Student: The target is a bacterial Phage-Barnase-EndoU-ColicinE5/D-RelE like nuclease 3 domain-containing protein.

Its sequence: MKMIYSIHHIPIRITDERLYHIISNHPELQNMDDEIEKTLTDPDLIQEGDFGELLAIRLYPKTPITENKYLVVVYKETKQDGFIITAYYTSMFSKRRKVIWKR

The starting nanobody: EVQLVESGGGLVQAGGSLRLSCAASGSTLDDSTNRWYRQAPGKQRELVASINFLDIISYVDSVKGRFTISRDNAENTLYLQMNSLKPEDTAVYYCWDSGGSGSLGAYWGQGTQVTVSS

A model of the two together, with the target as the first chain:
Amino acid sequence: MKMIYSIHHIPIRITDERLYHIISNHPELQNMDDEIEKTLTDPDLIQEGDFGELLAIRLYPKTPITENKYLVVVYKETKQDGFIITAYYTSMFSKRRKVIWKR
Amino acid sequence: EVQLVESGGGLVQAGGSLRLSCAASGSTLDDSTNRWYRQAPGKQRELVASINFLDIISYVDSVKGRFTISRDNAENTLYLQMNSLKPEDTAVYYCWDSGGSGSLGAYWGQGTQVTVSS
């Protein structure tokens, strides 16, 4: 189990089982632990989703897929702690979601 | 178990005001994200107002400047102050809580009816 502090200084957990599940659904994230961590700790922006989850988003010029992809880390955060739900690369993210933090 | 109970709905003339309350048990509202949704007859449920765990507040455009979301930590209660009410605000209003850590699920209240007559 790993703990990563969000930009709000709240401990966000990822278990080995959760990471394995994410990679099983998104094989391009194999060996991308550092990018997941960096996106959570140093995002370009954070959006709030329909179920109160947060989406930390950061642009990467180099990825296993193509150049210039966003990594999205989806996580739940409260005042006490949180956990990573999933992560994925995308070329586009929804502009309709509420932005709660931006660089 | 989390329970959310709304109150304060009723019939009011256009231009009037109502204050909705949502009392929570089994969770601490101030730790999480809380929202008000509404559903008019024949329409989909829509977000009205949100206050997140960092106290960041947002509103749907149609209620900005008229509605105010707040919460009282001591009473564990979420509020919606609704001013300058319009017939278009007629709906069942629902309280929503994102829940504590370790849960992906969210919780809903049973709703309170707001009816605005012209």
């Amino acid at each position: 189990m790993k703990m990563i502090y969000s930009i709000h200084h709240i401990p966000i957990r990822i278990t080995d089982e959760r990471l394995y599940h994410i990679i099983s659904n998104h094989p391009e994230l194999q060996n991308m632990d550092d990018e997941i961590e960096k996106t959570l700790t140093d995002p370009d922006l954070i959006q709030e989703g329909d179920f109160g989850e947060l989406l930390a988003i950061r642009l990467y010029p180099k990825t296993p897929i193509t150049e210039n992809k966003y990594l999205v880390v989806v996580y739940k955060e409260t005042k006490q702690d949180g956990f990573i739900i999933t992560a994925y690369y995308t070329s586009m993210f929804s502009k309709r979601r509420k932005v709660i933090w931006k660089r | 178990e989390v329970q959310l109970v709304e109150s304060g709905g009723g019939l009011v003339q256009a231009g009037g005001s109502l204050r909705l309350s949502c009392a929570a048990s089994g969770s601490t509202l101030d730790d999480s994200t809380n929202r008000w949704y509404r559903q008019a007859p024949g329409k989909q449920r829509e977000l009205v107002a949100s206050i997140n765990f960092l106290d960041i507040i947002s509103y749907v455009d149609s209620v900005k400047g008229r509605f105010t979301i707040s919460r009282d930590n001591a009473e564990n209660t979420l509020y919606l102050q609704m001013n300058s009410l319009k017939p278009e605000d007629t709906a069942v209003y629902y309280c929503w809580d994102s829940g504590g850590s370790g849960s992906l699920g969210a919780y809903w209240g049973q709703g309170t009816q707001v009816t605005v007559s012209s």

Tutor: All the structures and outcomes we discuss are computed predictions, not measurements.

Student: What does mutating the binder's Ser101 to Arg, in CDR3, do?

Tutor: Predicted binding is weaker. The serine rests against the target's Asp81 and hydrogen bonds to it, whereas the arginine candidate has no reliable pose. Arginine might seem a natural partner for aspartate, but it may be too long for this spot.

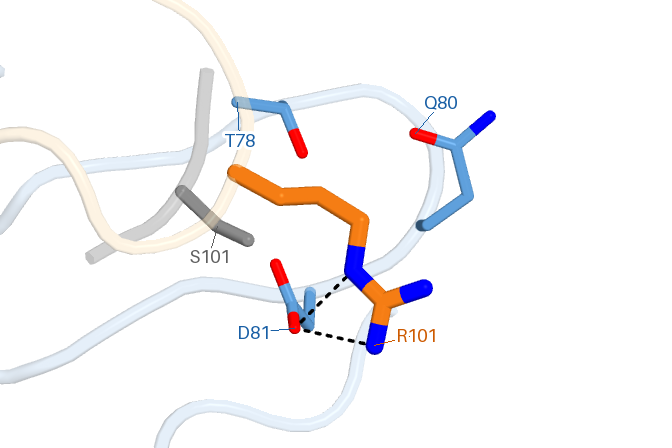
Ser101 to Arg, with the old side chain gray, the new one orange, and the target's Thr78, Gln80 and Asp81 blue. The close-ups each come from a single predicted structure, whose polar contacts are dashed; the text counts only contacts that most of the models share.

Student: And Phe53 to Leu, in CDR2?

Tutor: That candidate is predicted to bind more weakly than the starting design. The phenylalanine ring lies against the target's Ile10, Leu54, Glu77, Thr78 and Lys79. With leucine the binder's placement is uncertain, perhaps because a smaller, branched side chain cannot cover the same patch.

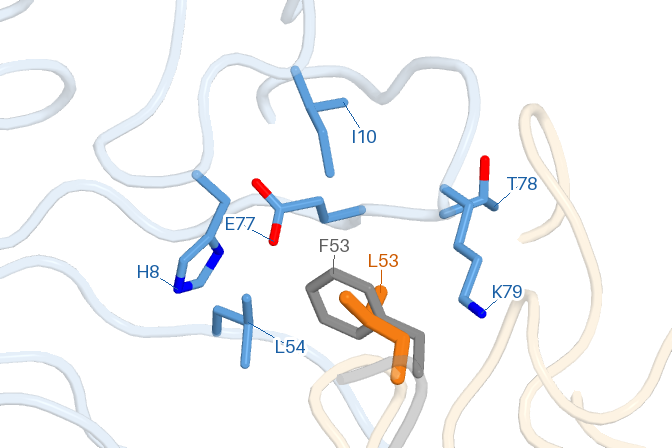
Phe53 to Leu, among the target's Ile10, Leu54, Glu77, Thr78 and Lys79.

Student: How about Ser101 to Asp?

Tutor: It weakens predicted binding, so the starting sequence remains the working design. No dependable pose emerges, but replacing a hydroxyl with a carboxylate beside the target's Asp81 plausibly turns a hydrogen bond into a repulsion.

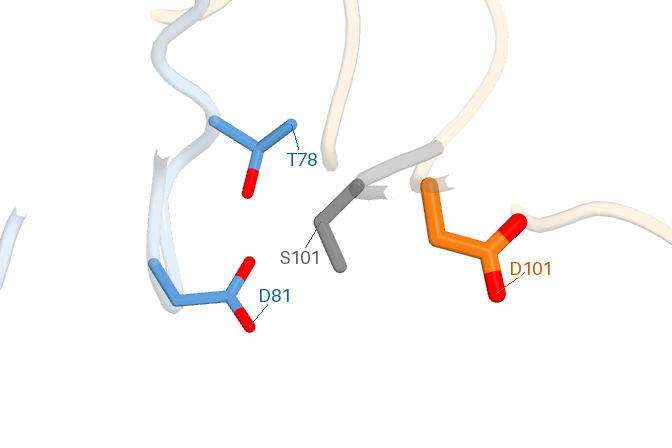
Ser101 to Asp, beside the target's Thr78 and Asp81.

Student: What if Phe53 to Tyr and Ile56 to Met in CDR2 come with Gly102 to Lys and Gly105 to Glu in CDR3?

Tutor: Predicted binding is stronger, and this becomes the working design. Tyr53 keeps a ring against the target's Leu54, Glu77 and Thr78 and adds a hydrogen bond to Glu77, though the packing with Ile10 and Lys79 drops away. Met56 settles against the target's Ile100, which isoleucine only grazed. Lys102 and Glu105 make no lasting contact, where the glycines brushed the target's Phe83 and Lys76. The contacts point toward CDR2, but no single mutation can take the credit.

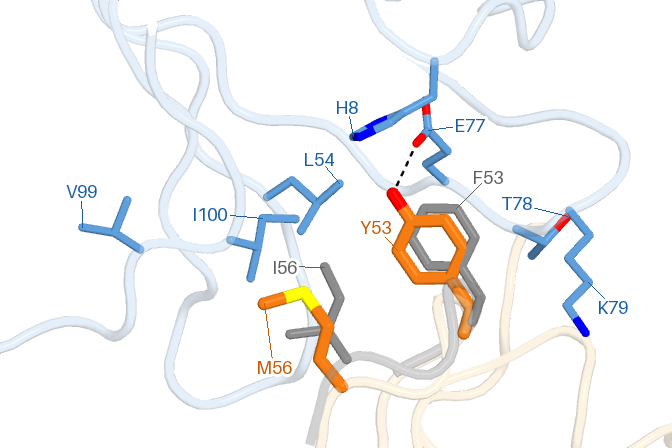
Phe53 to Tyr and Ile56 to Met, with the target's Leu54, Glu77, Thr78 and Ile100.

Student: On that background, what does Arg35 to His in CDR1 do?

Tutor: The candidate is predicted to bind far more weakly. Arg35 forms a salt bridge with the target's Glu48 and hydrogen bonds to the backbone of Gly49 and Asp50. Histidine gives no convincing complex. Being shorter and mostly uncharged, it probably cannot replace that network.

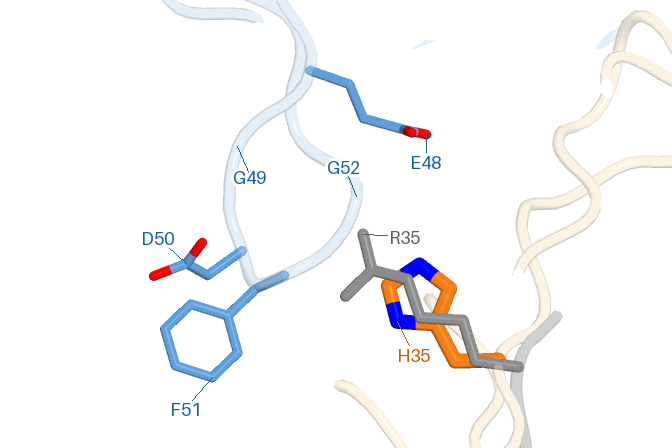
Arg35 to His, near the target's Glu48, Gly49 and Asp50.

Student: What about Asn52 to Pro, in CDR2?

Tutor: Predicted binding is much weaker. Asn52 only skims the target's Glu48 and Ile100 here, so its contacts hardly explain why the pose becomes unreliable. Proline restricts the backbone and lacks an amide hydrogen, which could distort the loop carrying Tyr53.

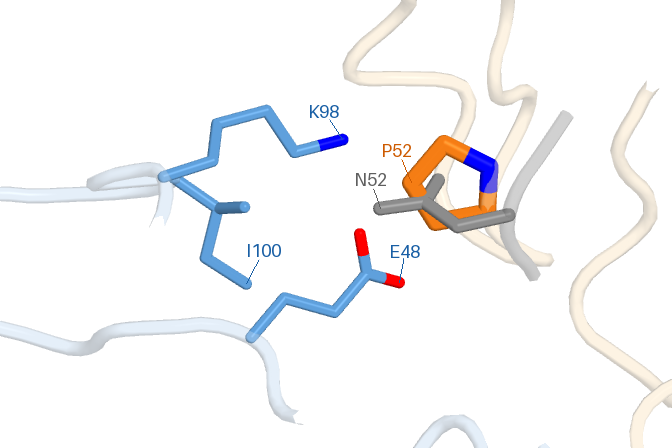
Asn52 to Pro, with the target's Glu48, Lys98 and Ile100.

Student: Suppose we combine Arg35 to Thr, Met56 to Tyr, and, in CDR3, Trp96 to Val and Gly100 to Asn.

Tutor: This candidate is predicted to bind much more weakly, and its placement is unclear. In the working design, Arg35 pairs with the target's Glu48, Met56 meets Ile100, Trp96 lies against Phe51, and the Gly100 backbone bonds to Lys76. Losing arginine is a likely cause, given the histidine result, and shrinking tryptophan may add to it, but the effects are not separated.

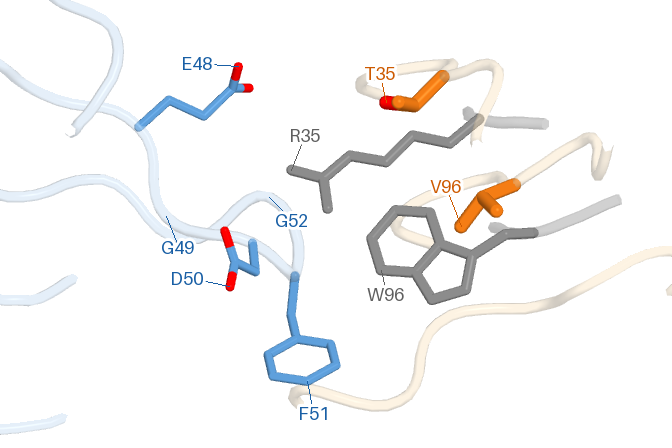
Arg35 to Thr and Trp96 to Val, along the target's stretch from Glu48 to Gly52.

Student: And Gly100 to Asn alone?

Tutor: It is predicted to bind more tightly, and the mutation joins the working design. Asn100 keeps the same backbone hydrogen bond to the target's Lys76, while elsewhere the binder's Ser58 gains contact with the target's Lys98. The local contacts don't explain the gain, though replacing a flexible glycine may steady CDR3. A losing combination can evidently hide a useful mutation.

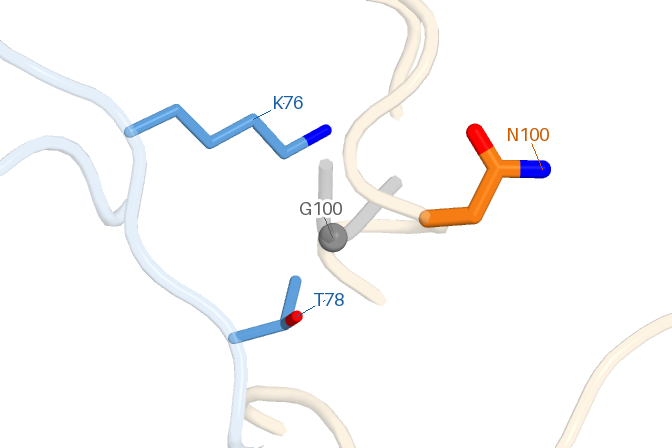
Gly100 to Asn, beside the target's Lys76 and Thr78.

Student: How does a candidate with Arg35 to His, Leu54 to Tyr, Gly99 to Tyr and Ser101 to Trp fare?

Tutor: Its predicted binding is far weaker, with no trustworthy pose. Beforehand, the binder's Leu54 in CDR2 touches the target's His8, and Gly99 in CDR3 brushes Lys76 and Thr78. Ser101 bonds to the target's Asp81 and, through backbone, Arg13. Large rings may crowd CDR3, but Arg35 to His is already very damaging alone, so the others can't be judged.

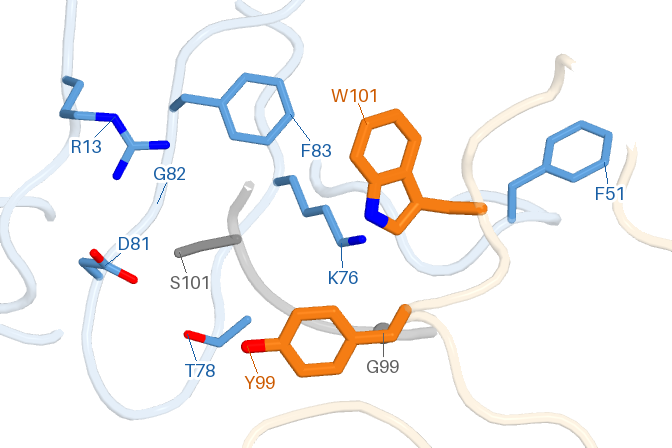
Ser101 to Trp and Gly99 to Tyr, laid onto the earlier design's pose near the target's Arg13, Lys76, Thr78 and Asp81.

Student: What happens with Tyr53 to Arg?

Tutor: Much weaker binding is predicted. Tyrosine both covers the target's Leu54, Glu77 and Thr78 and bonds to Glu77, while arginine leaves the complex poorly defined. A possible charge pair with Glu77 seems no substitute for the ring.

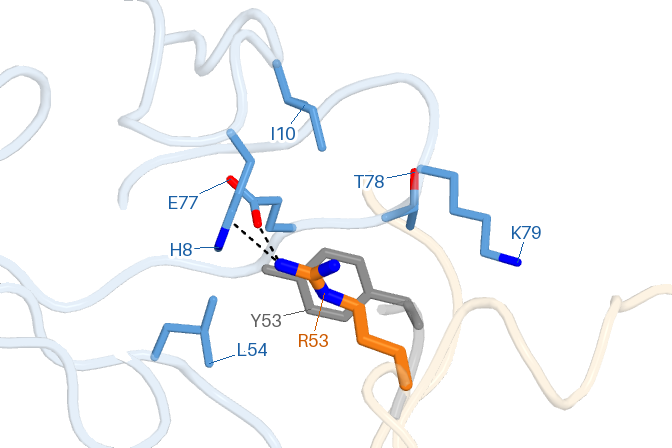
Tyr53 to Arg, among the target's Leu54, Glu77, Thr78 and Lys79.

Student: And Tyr53 to Gly?

Tutor: This too is predicted to bind far more weakly, and no clear pose appears. Glycine removes both ring and hydroxyl. Together with leucine and arginine, it suggests that this patch of the target prefers a broad aromatic face.

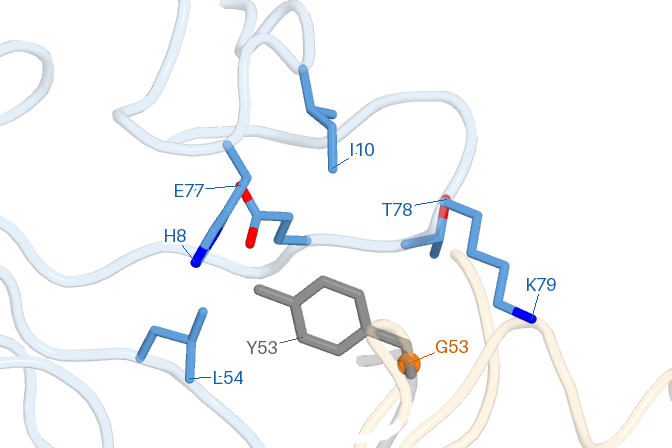
Tyr53 to Gly, with the target's Ile10, Leu54, Glu77 and Thr78.

Student: What does Asn52 to Glu give?

Tutor: Predicted binding weakens sharply. Asparagine sits lightly by the target's Glu48 and Ile100, and the glutamate candidate cannot be placed with confidence. A longer, negative side chain may be repelled by Glu48.

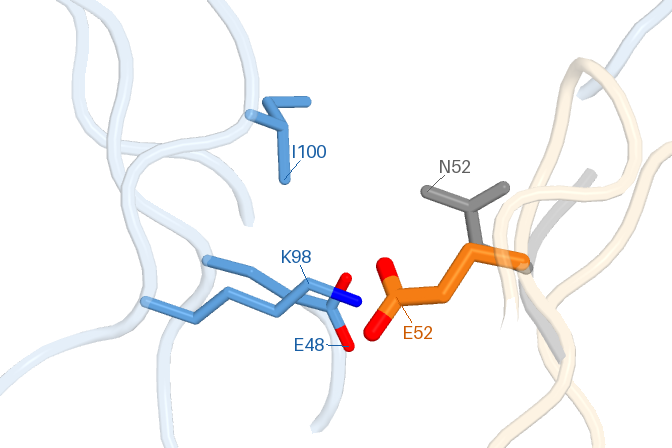
Asn52 to Glu, laid onto the earlier design's pose near the target's Glu48, Lys98 and Ile100.

Student: What about Leu54 to Gln with three CDR3 mutations, Ser101 to Asn, Ser103 to Thr and Leu104 to Ile?

Tutor: The candidate is predicted to bind much more weakly, although most contacts survive. Gln54 stays against the target's His8 and adds a hydrogen bond. Asn101 still bonds to the target's Arg13 and Asp81 but leans on Phe83 instead of Asp81, and Thr103 keeps the backbone bond to Lys76. Ile104 holds the target's Ile85 but loses Phe83, and the binder's Ser58 leaves Lys98. Poorer packing may contribute, but these modest shifts don't fully explain so large a drop.

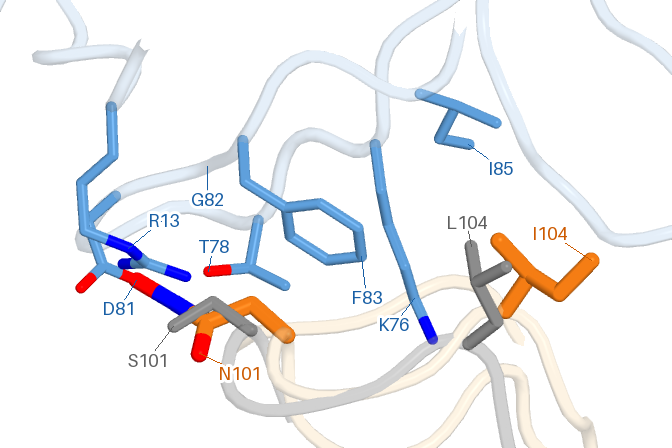
Ser101 to Asn and Leu104 to Ile, with the target's Arg13, Asp81, Phe83 and Ile85.

Student: How does Ser58 to Trp, in CDR2, turn out?

Tutor: Predicted binding is about the same, so the working design keeps serine. Either residue rests against the target's Lys98. There appears to be room for a large ring, but little reward for it.

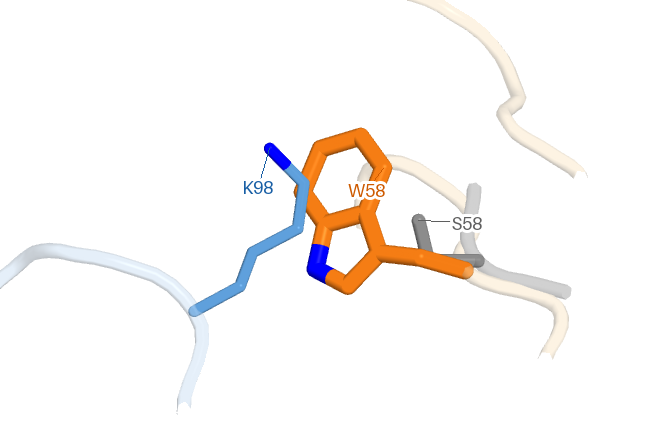
Ser58 to Trp, beside the target's Lys98.

Student: And Asn52 to Asp?

Tutor: It is predicted to bind more weakly. Aspartate loses even the light touch on the target's Glu48 and Ile100. The binder's Tyr53, Met56 and Ser58 also come away from the target's Leu54, Ile100 and Lys98, respectively. Since aspartate has nearly the shape of asparagine, repulsion from Glu48 may be loosening CDR2.

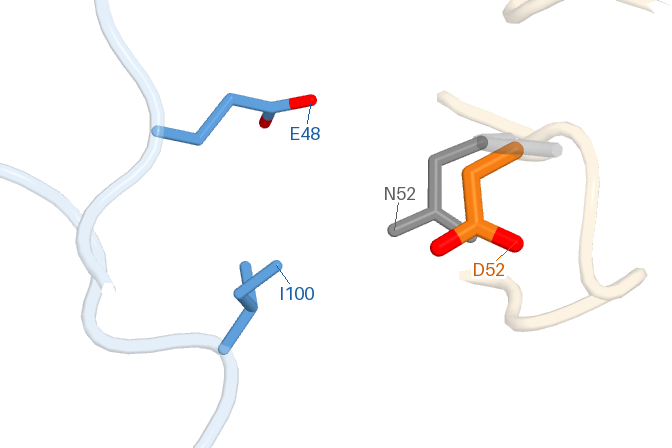
Asn52 to Asp, near the target's Glu48 and Ile100.

Student: What comes of Asp30 to Tyr, in CDR1?

Tutor: Predicted binding is stronger, and Tyr30 enters the working design. Aspartate had a salt bridge and a backbone hydrogen bond with the target's Lys79, and tyrosine lies against that lysine instead. Lys79 now makes a salt bridge with the binder's Asp55 and a backbone hydrogen bond with Tyr53, though it also comes near the positive framework residue Arg71. Lysine has a hydrocarbon stem and a charged tip, so a ring for one and a carboxylate for the other may outweigh that repulsion.

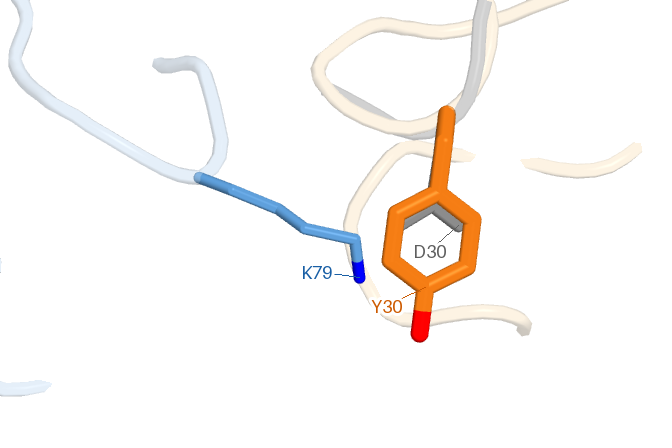
Asp30 to Tyr, beside the target's Lys79.

Student: What if Tyr30 to Asp, Asp55 to Gly, Asn100 to Gly and Ser101 to Arg come together?

Tutor: Far weaker binding is predicted, without a settled pose. The candidate removes both the ring and the Asp55 charge at the target's Lys79, and alters the residues bonding to its Lys76, Arg13 and Asp81. It reverses two earlier gains and repeats an unfavorable mutation, so several causes are plausible.

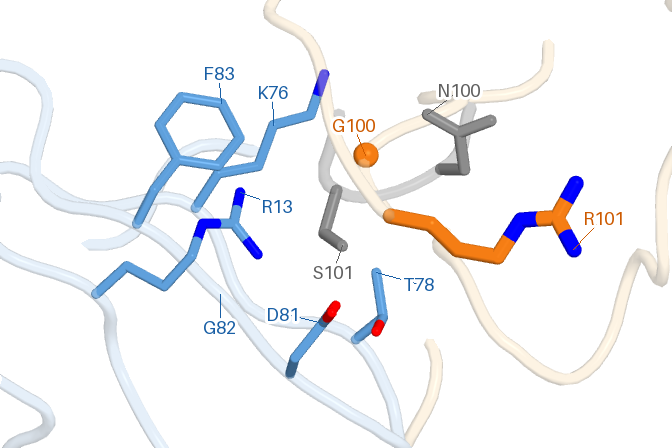
Ser101 to Arg and Asn100 to Gly, with the target's Arg13, Lys76 and Asp81.

Student: How about Asn100 to Arg?

Tutor: That candidate is predicted to bind much more weakly. The backbone bond to the target's Lys76 disappears, and arginine merely grazes Thr78, Gln80, Asp81 and Phe83. The binder shifts, losing Asp31's packing against the target's Lys79, Ser101's backbone bond to Arg13, and a hydrogen bond that Asn52 makes to Glu48 in the working design. A long, positive side chain near Lys76 may push the loop out of place.

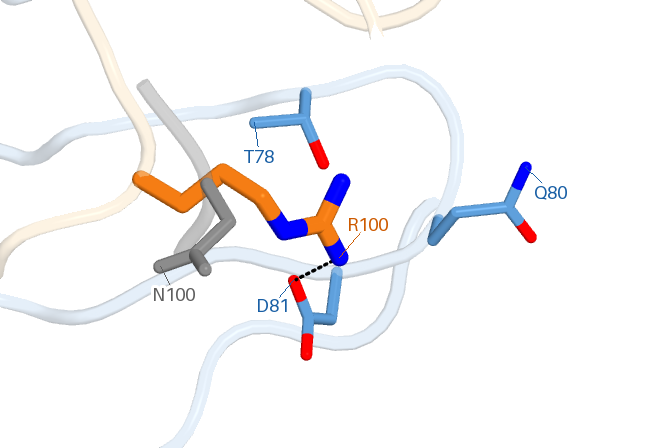
Asn100 to Arg, near the target's Thr78, Gln80 and Asp81.

Student: Which design comes out best overall?

Tutor: The one carrying Asp30 to Tyr, Phe53 to Tyr, Ile56 to Met, Gly100 to Asn, Gly102 to Lys and Gly105 to Glu. It is predicted to bind far more tightly than the start, with a confidently modelled interface.

Its sequence: EVQLVESGGGLVQAGGSLRLSCAASGSTLYDSTNRWYRQAPGKQRELVASINYLDMISYVDSVKGRFTISRDNAENTLYLQMNSLKPEDTAVYYCWDSGNSKSLEAYWGQGTQVTVSS

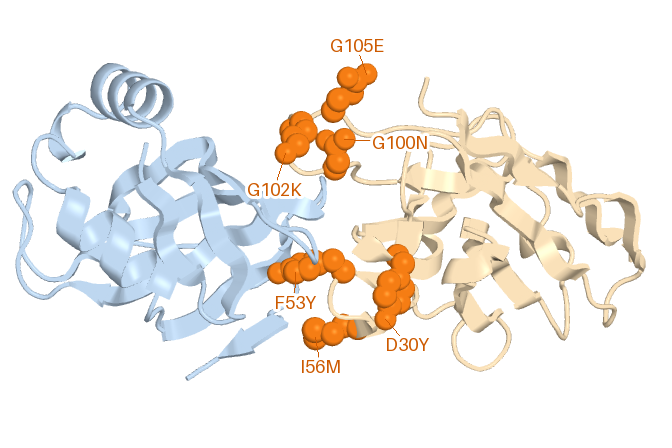
The whole final complex, with the target pale blue, the binder pale orange, and side chains that differ from the start as orange spheres.

Student: So what does this target want from a binder?

Tutor: The predictions favor arginine at binder position 35, facing the target's Glu48 and nearby backbone, and an aromatic ring at 53, where tyrosine also bonds to Glu77. Around the target's Lys79, they favor Tyr30 for packing, with Asp55 supplying the charge and Asp31 a backbone bond.

In CDR3, they favor asparagine at 100 and a small, neutral serine at 101 beside the target's Asp81, with backbone bonds from positions 98, 100 and 103 to Lys76. The binder's Leu54, Met56, Trp96 and Leu104 supply nonpolar packing against the target's His8, Ile100, Phe51, and Phe83 with Ile85, respectively, though none is tested alone.

The predictions argue against shortening Arg35, removing the ring at 53, placing proline or an acid at 52, putting arginine at 100, or adding either charge at 101. Extra bulk at 58 is tolerated but brings no predicted gain.